Nanobody edits against a nucleoside 2-deoxyribosyltransferase

Target, nucleoside 2-deoxyribosyltransferase from a Chloroflexota bacterium: MKVYLAARFTRRKEMQAYAEELIALGHGVTARWVTGPPQSSHHPDQVSGHSLAYEERVSVEDLKDVADADCIICFSEQPRETNTRGGRHVEFGLAVAADKRIILVGPRENVFHFLPVVENFRDWAALRKLLGAERAAAR

Starting nanobody, numbered sequentially along the chain: QVQLVESGGGLVQPRGSLRLSCAASGFTGYITRMSWYRQAPGKEREMVSTIKFLLGKINYSDSVKGRFTISRDNAKNTVYLHMNSLKPEDTAVYYCNAKYRYLSPWGQGTQVTVSS

The two are predicted to dock like this:
């Protein structure tokens, strides 16, 4: 299946490792913010270096990457540690509305993480075990 | 084992009505949508109607809009296809399909025959 990874941007290196594991299991990864070329020009602290056209382009790209996926894997944060830009929650909502497979790794951050469609896992190791079993069953 | 069982097919006169049922069993998690498809002899299987469970969104093919109604009974994990104003062109085997995690299981089908 084609997978979009949604997480806090500071976890990008962690997501790159997970993307490699997903590819090794025979999945695709659609998240260009994770698997794309080095992000030296896409710096979250580079406010003065970012044009409106740049922000418009990357936002459309992320939206298309979500739309192209069969499944979203959302990596949550502790509920009280909410100093994030919040884009991952928008991506979660879009994937729910588009009837995609919804996977959450980590604690439920908000009420929508309790939706019956959400498959919740404590950590990546637990999810990897399920995805490995699904791969074996599909052969 | 996940299983879908269709019922309610049969022989009916033109402009008649039928109600198909699809009972889902063995699903331990959330089913995201259920759909009706049909396949006439010598033709490809085609979508008839879909119901998405989370928000209740319903879609119909153009060929059945206004004549067919999909509904569900949450308590029984069952969907229905209410078919009205039936035409000979509606003659087909009707299949139930579900979306469940990575799986898209099918039922065995039920025959609907509209005789002139």
């Amino acid at each position: 299946m084609k997978v979009y990874l949604a997480a806090r941007f500071t976890r990008r290196k962690e997501m790159q490792a997970y993307a490699e594991e997903l590819i090794a299991l025979g999945h695709g990864v659609t998240a260009r913010w994770v698997t794309g070329p080095p992000q030296s020009s896409h710096h979250p602290d580079q406010v003065s270096g970012h044009s409106l056209a740049y922000e418009e382009r990357v936002s459309v790209e992320d939206l298309k990457d979500v739309a192209d996926a069969d499944c979203i894997i959302c990596f949550s944060e502790q509920p009280r540690e909410t100093n994030t830009r919040g884009g991952r929650h928008v991506e979660f909502g879009l994937a729910v509305a588009a009837d995609k497979r919804i996977i959450l790794v980590g604690p439920r951050e908000n009420v929508f993480h309790f939706l019956p469609v959400v498959e919740n896992f404590r950590d990546w190791a637990a999810l990897r075990k399920l995805l490995g079993a699904e791969r074996a069953a599909a052969r | 084992q996940v299983q879908l069982v269709e019922s309610g097919g049969g022989l009916v006169q033109p402009r008649g009505s039928l109600r198909l049922s699809c009972a889902a069993s063995g699903f331990t998690g959330y089913i995201t949508r259920m759909s009706w498809y049909r396949q006439a002899p010598g033709k490809e299987r085609e979508m008839v109607s879909t119901i998405k469970f989370l928000l209740g969104k319903i879609n119909y093919s153009d060929s059945v809009k206004g004549r067919f109604t999909i509904s569900r009974d949450n308590a029984k994990n069952t969907v229905y296809l209410h078919m009205n104003s039936l035409k000979p062109e509606d003659t087909a085997v009707y299949y139930c399909n579900a979306k469940y995690r990575y799986l898209s299981p099918w039922g065995q089908g039920t025959q609907v025959t509209v005789s002139s």

Nothing was measured at the bench; all structures and effects on binding were a model's predictions.

Candidate 1. Thr32Asn changed a CDR1 threonine that only grazed target Asp99 and Val117. The edit was predicted to strengthen binding and was carried forward. Asn32 hydrogen-bonded to Asp99, in a target loop, probably because its amide reached farther than the threonine hydroxyl.

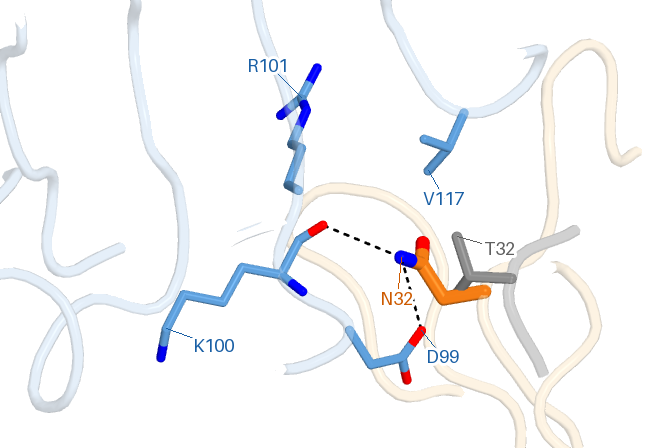
Thr32Asn, with the old side chain gray, the new one orange, and target Asp99, Lys100 and Val117 blue. Only one of the repeated predictions is pictured each time, with dashes for its possible hydrogen bonds; the description keeps to bonds found in a majority of the models.

Candidate 2. Tyr30Trp + Arg33Pro + Arg101Ile + Tyr102Arg spanned CDR1 and CDR3. Tyr30 had rested on target Pro116 and Val117, and Tyr102 on Met1, Glu134 and Ala138. Binder Arg33 and Arg101 had formed salt bridges with target Asp99 and Glu119, respectively. The candidate was a far poorer predicted binder and was dropped. It had no reliable placement; losing the salt bridges was a plausible cause, though no edit was isolated.

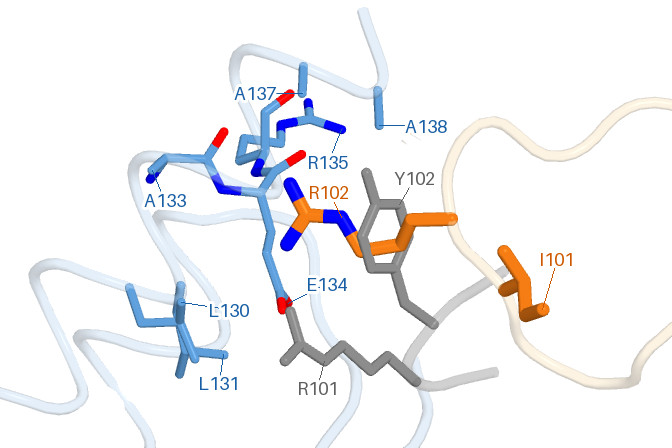
Tyr102Arg + Arg101Ile laid onto the earlier pose, near target Leu130, Glu134 and Ala138.

Candidate 3. Tyr30Phe removed the hydroxyl from the CDR1 ring lying against target Pro116 and Val117. Predicted to bind more tightly, this became the running best. Phe30 kept the same partners, so the contacts did not explain the gain, though a less polar ring may have suited this hydrophobic patch.

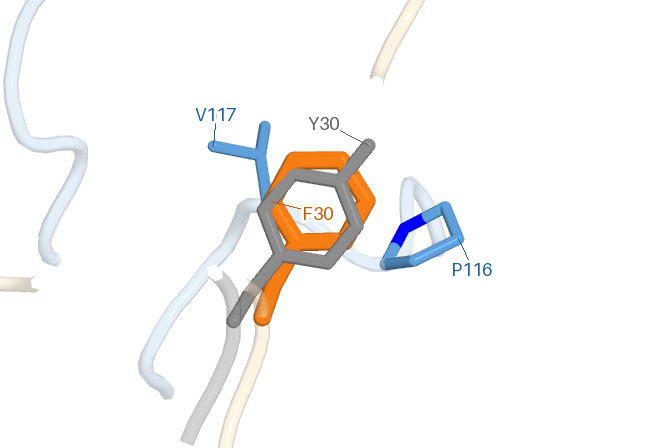
Tyr30Phe beside target Pro116 and Val117.

Candidate 4. Gly29Phe + Lys52Arg + Lys57Ile + Tyr102Ala involved all three CDRs. Gly29 and Lys57 had made no lasting contact, Lys52 had brushed target Asp99, and Tyr102 had covered Met1, Glu134 and Ala138. The set was predicted to boost binding and became the running best. Phe29 lay against target Val117 and Glu119, while Arg52 formed a salt bridge with Asp99 and a hydrogen bond to the Ala97 backbone. Ala102 retained target Glu134, binder Leu54 gained Pro116, and Ile57 stayed unengaged. The added packing and charge pairing probably helped, but no single edit could be credited.

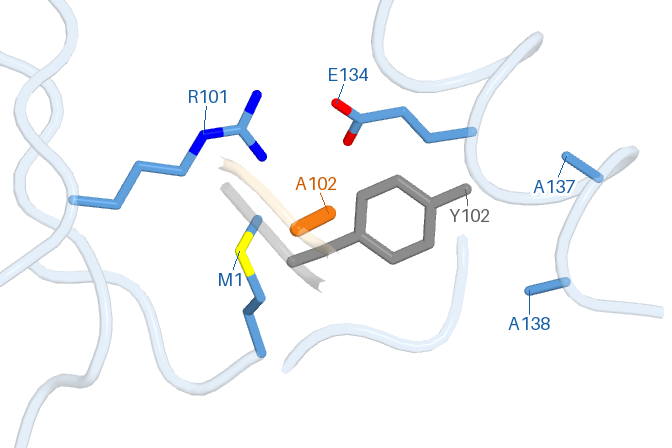
Tyr102Ala near target Met1, Glu134 and Ala138.

Candidate 5. Phe30Tyr restored the hydroxyl to the ring on target Pro116 and Val117. Predicted binding was about the same, and Phe30 stayed. Tyrosine touched the same residues, suggesting that the earlier preference for phenylalanine depended on the surrounding interface.

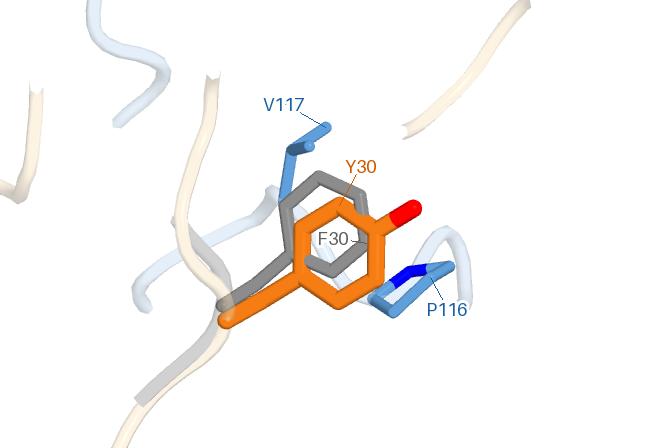
Phe30Tyr beside target Pro116 and Val117.

Candidate 6. Asn32Val replaced the CDR1 amide, which by then hydrogen-bonded to target Asp99 and the Lys100 backbone. The edit was predicted to weaken binding and was not kept. Valine still leaned on Asp99, but its side chain could form no hydrogen bonds, the likely reason for the loss.

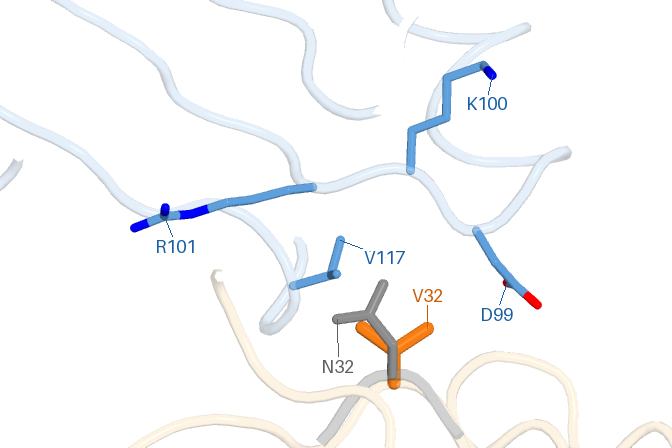
Asn32Val near target Asp99 and Lys100.

Candidate 7. Arg33His exchanged the CDR1 arginine that had a salt bridge to target Asp99. Modelled binding was essentially unchanged, and the running best stood. His33 hydrogen-bonded to Asp99, so a polar contact apparently could stand in for the charge pair.

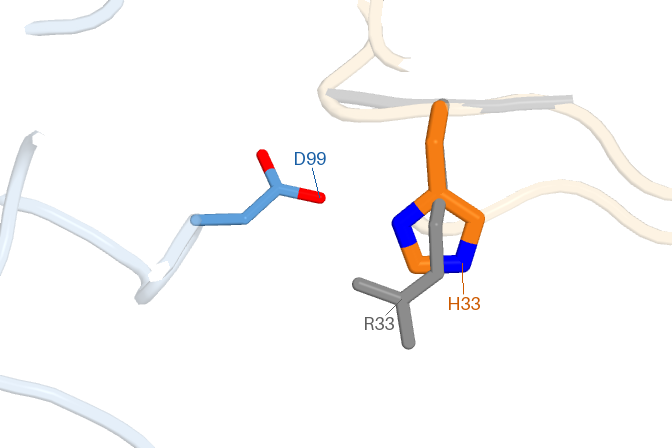
Arg33His beside target Asp99.

Candidate 8. Phe29Asn + Phe30Trp + Arg52His + Leu54Phe altered CDR1 and CDR2. Phe29 had touched target Val117 and Glu119, Phe30 and Leu54 had shared Pro116 and Val117, and Arg52 had held Ala97 and Asp99. By the model, the candidate was far less likely to bind, and it was discarded. No trustworthy pose emerged. Crowding by larger rings or loss of the old contacts could have been responsible.

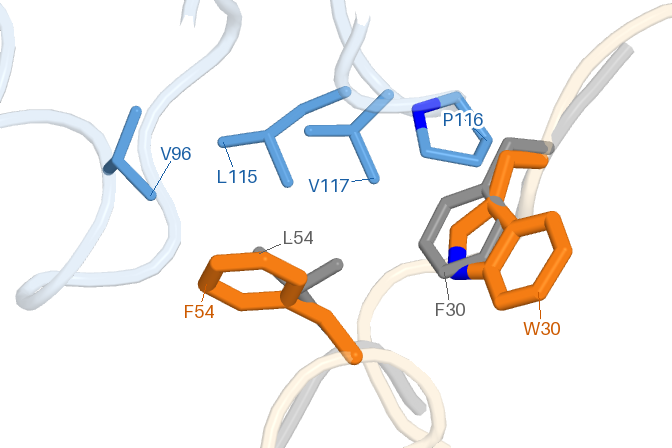
Leu54Phe + Phe30Trp near target Val96, Leu115, Pro116 and Val117.

Candidate 9. Phe29Ser + Asn32Leu + Arg101Thr + Ala102Arg altered CDR1 and CDR3. Phe29 had contacted target Val117 and Glu119, and Asn32 had bonded to Asp99 and Lys100. Binder Arg101 had paired with target Glu119, and Ala102 had met Glu134. Predicted to bind far more weakly, the set was dropped. The model could not dock it with confidence, perhaps because packing and polar contacts were removed together.

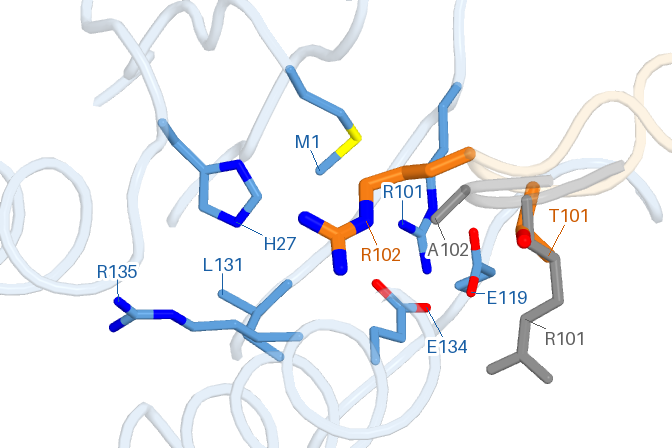
Ala102Arg + Arg101Thr laid onto the earlier pose, near target Arg101, Glu119 and Glu134.

Candidate 10. Asn32Phe put an aromatic ring in place of the amide bonded to target Asp99 and the Lys100 backbone. It was predicted to diminish binding greatly, so Asn32 remained. The pose was too uncertain to read. A bulky side chain unable to hydrogen-bond presumably fitted this polar site badly.

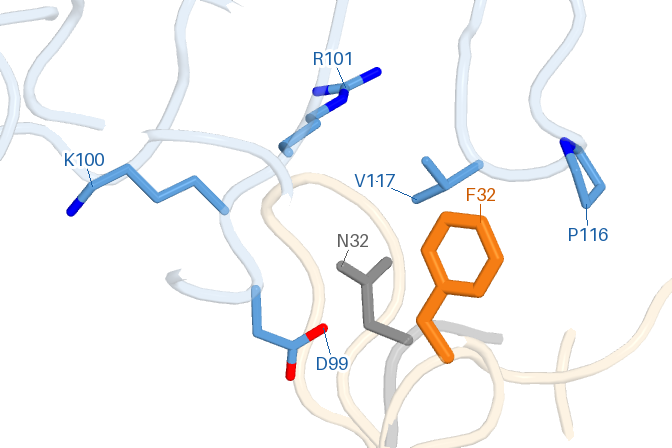
Asn32Phe laid onto the earlier pose, near target Asp99, Lys100 and Val117.

Candidate 11. Arg33Met substituted a long, neutral side chain for the arginine paired with target Asp99. The result was a poorer predicted binder and was set aside. Met33 hardly reached Asp99, and binder Asn32 lost its hydrogen bond to that residue. Together with the histidine result, this suggested that position 33 needed a polar contact, which might also steady its neighbor.

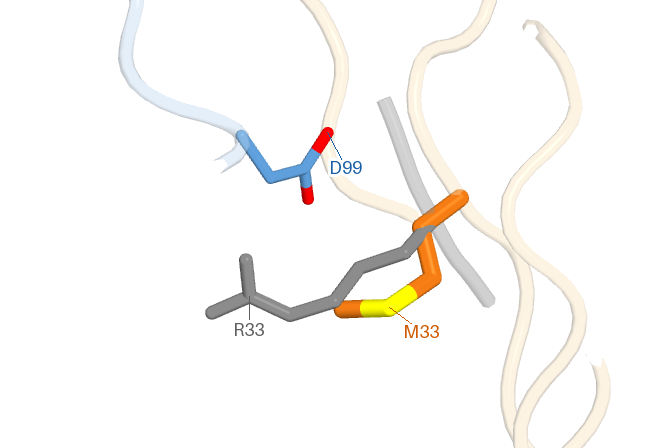
Arg33Met beside target Asp99.

Candidate 12. Phe29Asp swapped the CDR1 ring on target Val117 and Glu119 for a short acid. The edit was predicted to weaken binding sharply and was rejected. Asp29 only skimmed target Pro116, binder Leu54 came off that proline, and binder Arg101 no longer sat near target Arg101. Lost hydrophobic surface and repulsion from Glu119 were both likely contributors.

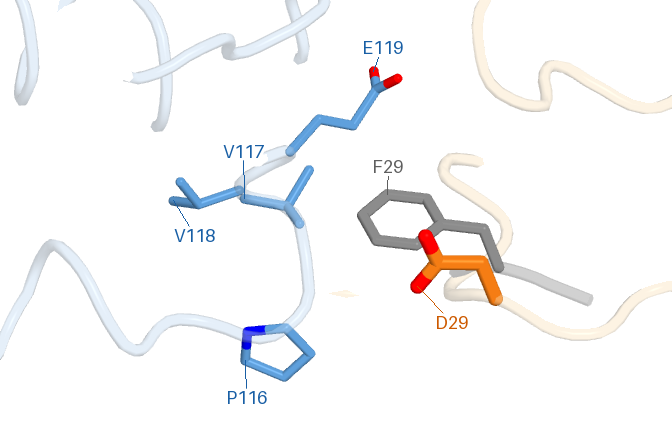
Phe29Asp near target Pro116, Val117 and Glu119.

Candidate 13. Asn32Ser shortened the side chain bonded to target Asp99 and the Lys100 backbone while keeping it polar. The candidate was much less likely to bind, by the model, and was not kept. Ser32 found no stable partner, and binder Leu54 lost target Pro116. Polarity alone seemed insufficient: like threonine, serine probably lacked the reach.

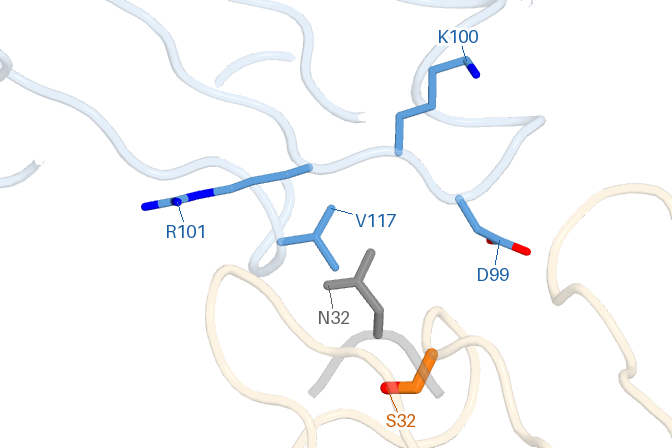
Asn32Ser near target Asp99 and Lys100.

Candidate 14. Ala102Leu enlarged the CDR3 residue resting on Glu134 in a target helix. The candidate was predicted to bind more weakly, and Ala102 stayed. Leu102 touched target Met1 as well as Glu134, while binder Arg101 pressed against target Arg101, as it had with Tyr102. Bulk here may have pushed those positive charges together.

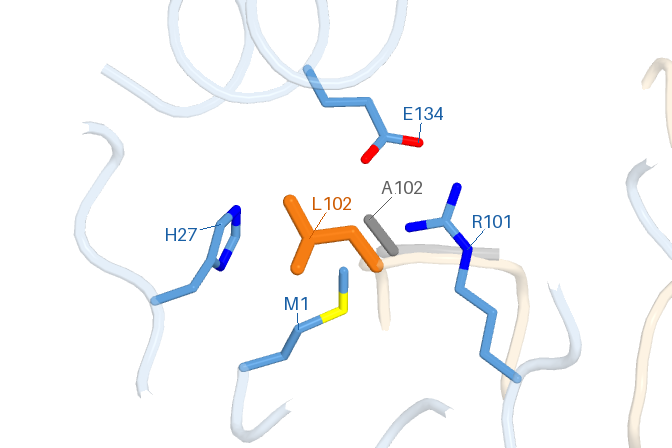
Ala102Leu near target Met1, Arg101 and Glu134.

Candidate 15. Arg101Lys changed the CDR3 arginine that formed a salt bridge with target Glu119 and lay near the target's own Arg101. Predicted binding held roughly level, leaving the running best in place. Lys101 touched Glu119 without the salt bridge or the close like-charge approach, and those changes may have offset each other.

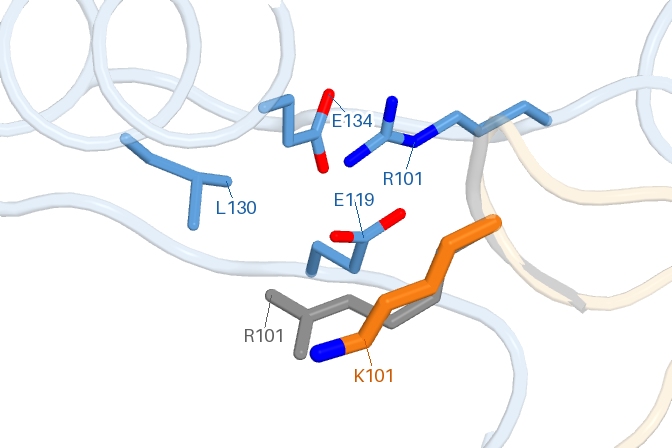
Binder Arg101Lys near target Arg101 and Glu119.

Candidate 16. Phe29Tyr + Arg33Leu + Arg52Gly + Lys99Arg spanned all three CDRs. Phe29 had lain on target Val117 and Glu119, and both arginines had paired with Asp99. Binder Lys99 had lightly touched target Asp70, Asp99, Lys100 and Arg101. This was a far poorer predicted binder and was dropped. It had no dependable pose. Losing the salt bridges to Asp99 was a plausible cause, but the edits were not separated.

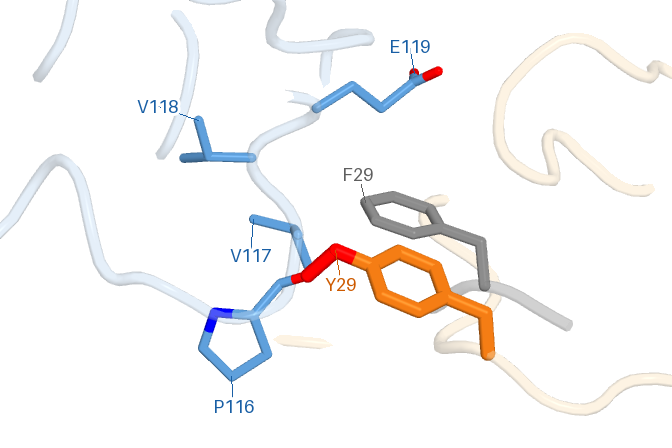
Phe29Tyr near target Pro116, Val117 and Glu119.

The overall best was candidate 4, carrying Gly29Phe + Tyr30Phe + Thr32Asn + Lys52Arg + Lys57Ile + Tyr102Ala. It was a far better predicted binder than the start, with a confidently modelled interface.

Final sequence: QVQLVESGGGLVQPRGSLRLSCAASGFTFFINRMSWYRQAPGKEREMVSTIRFLLGIINYSDSVKGRFTISRDNAKNTVYLHMNSLKPEDTAVYYCNAKYRALSPWGQGTQVTVSS

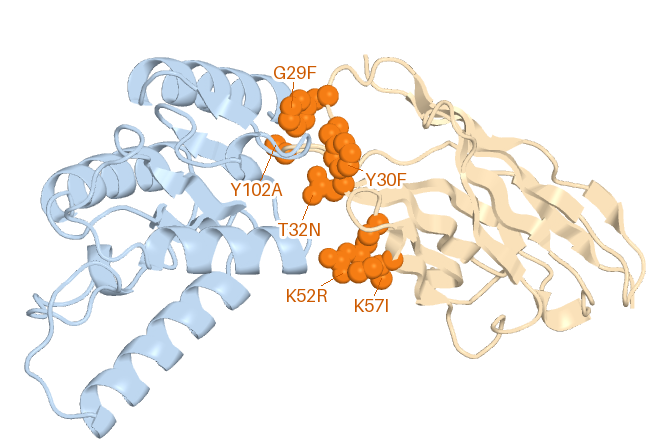
The final complex, with the target pale blue, the binder pale orange, and side chains differing from the start as orange spheres.

The predictions favored a polar cluster around target Asp99, built from binder Asn32, Arg33 and Arg52. Position 32 was demanding: threonine and valine fared worse than asparagine, and serine and phenylalanine far worse. Position 33 accepted histidine, which kept a hydrogen bond, but suffered with methionine. Arg52 added a salt bridge and a backbone hydrogen bond, though it was never tested alone.

Over the target loop from Pro116 to Glu119, the predictions favored hydrophobic cover from binder Phe29, Leu54 and phenylalanine or tyrosine at position 30. In CDR3, they accepted arginine or lysine at 101, facing target Glu119, and preferred alanine to leucine at 102. They argued against an acid at binder position 29, nonpolar side chains at 32 or 33, and sets of edits that stripped away several of these anchoring contacts at once.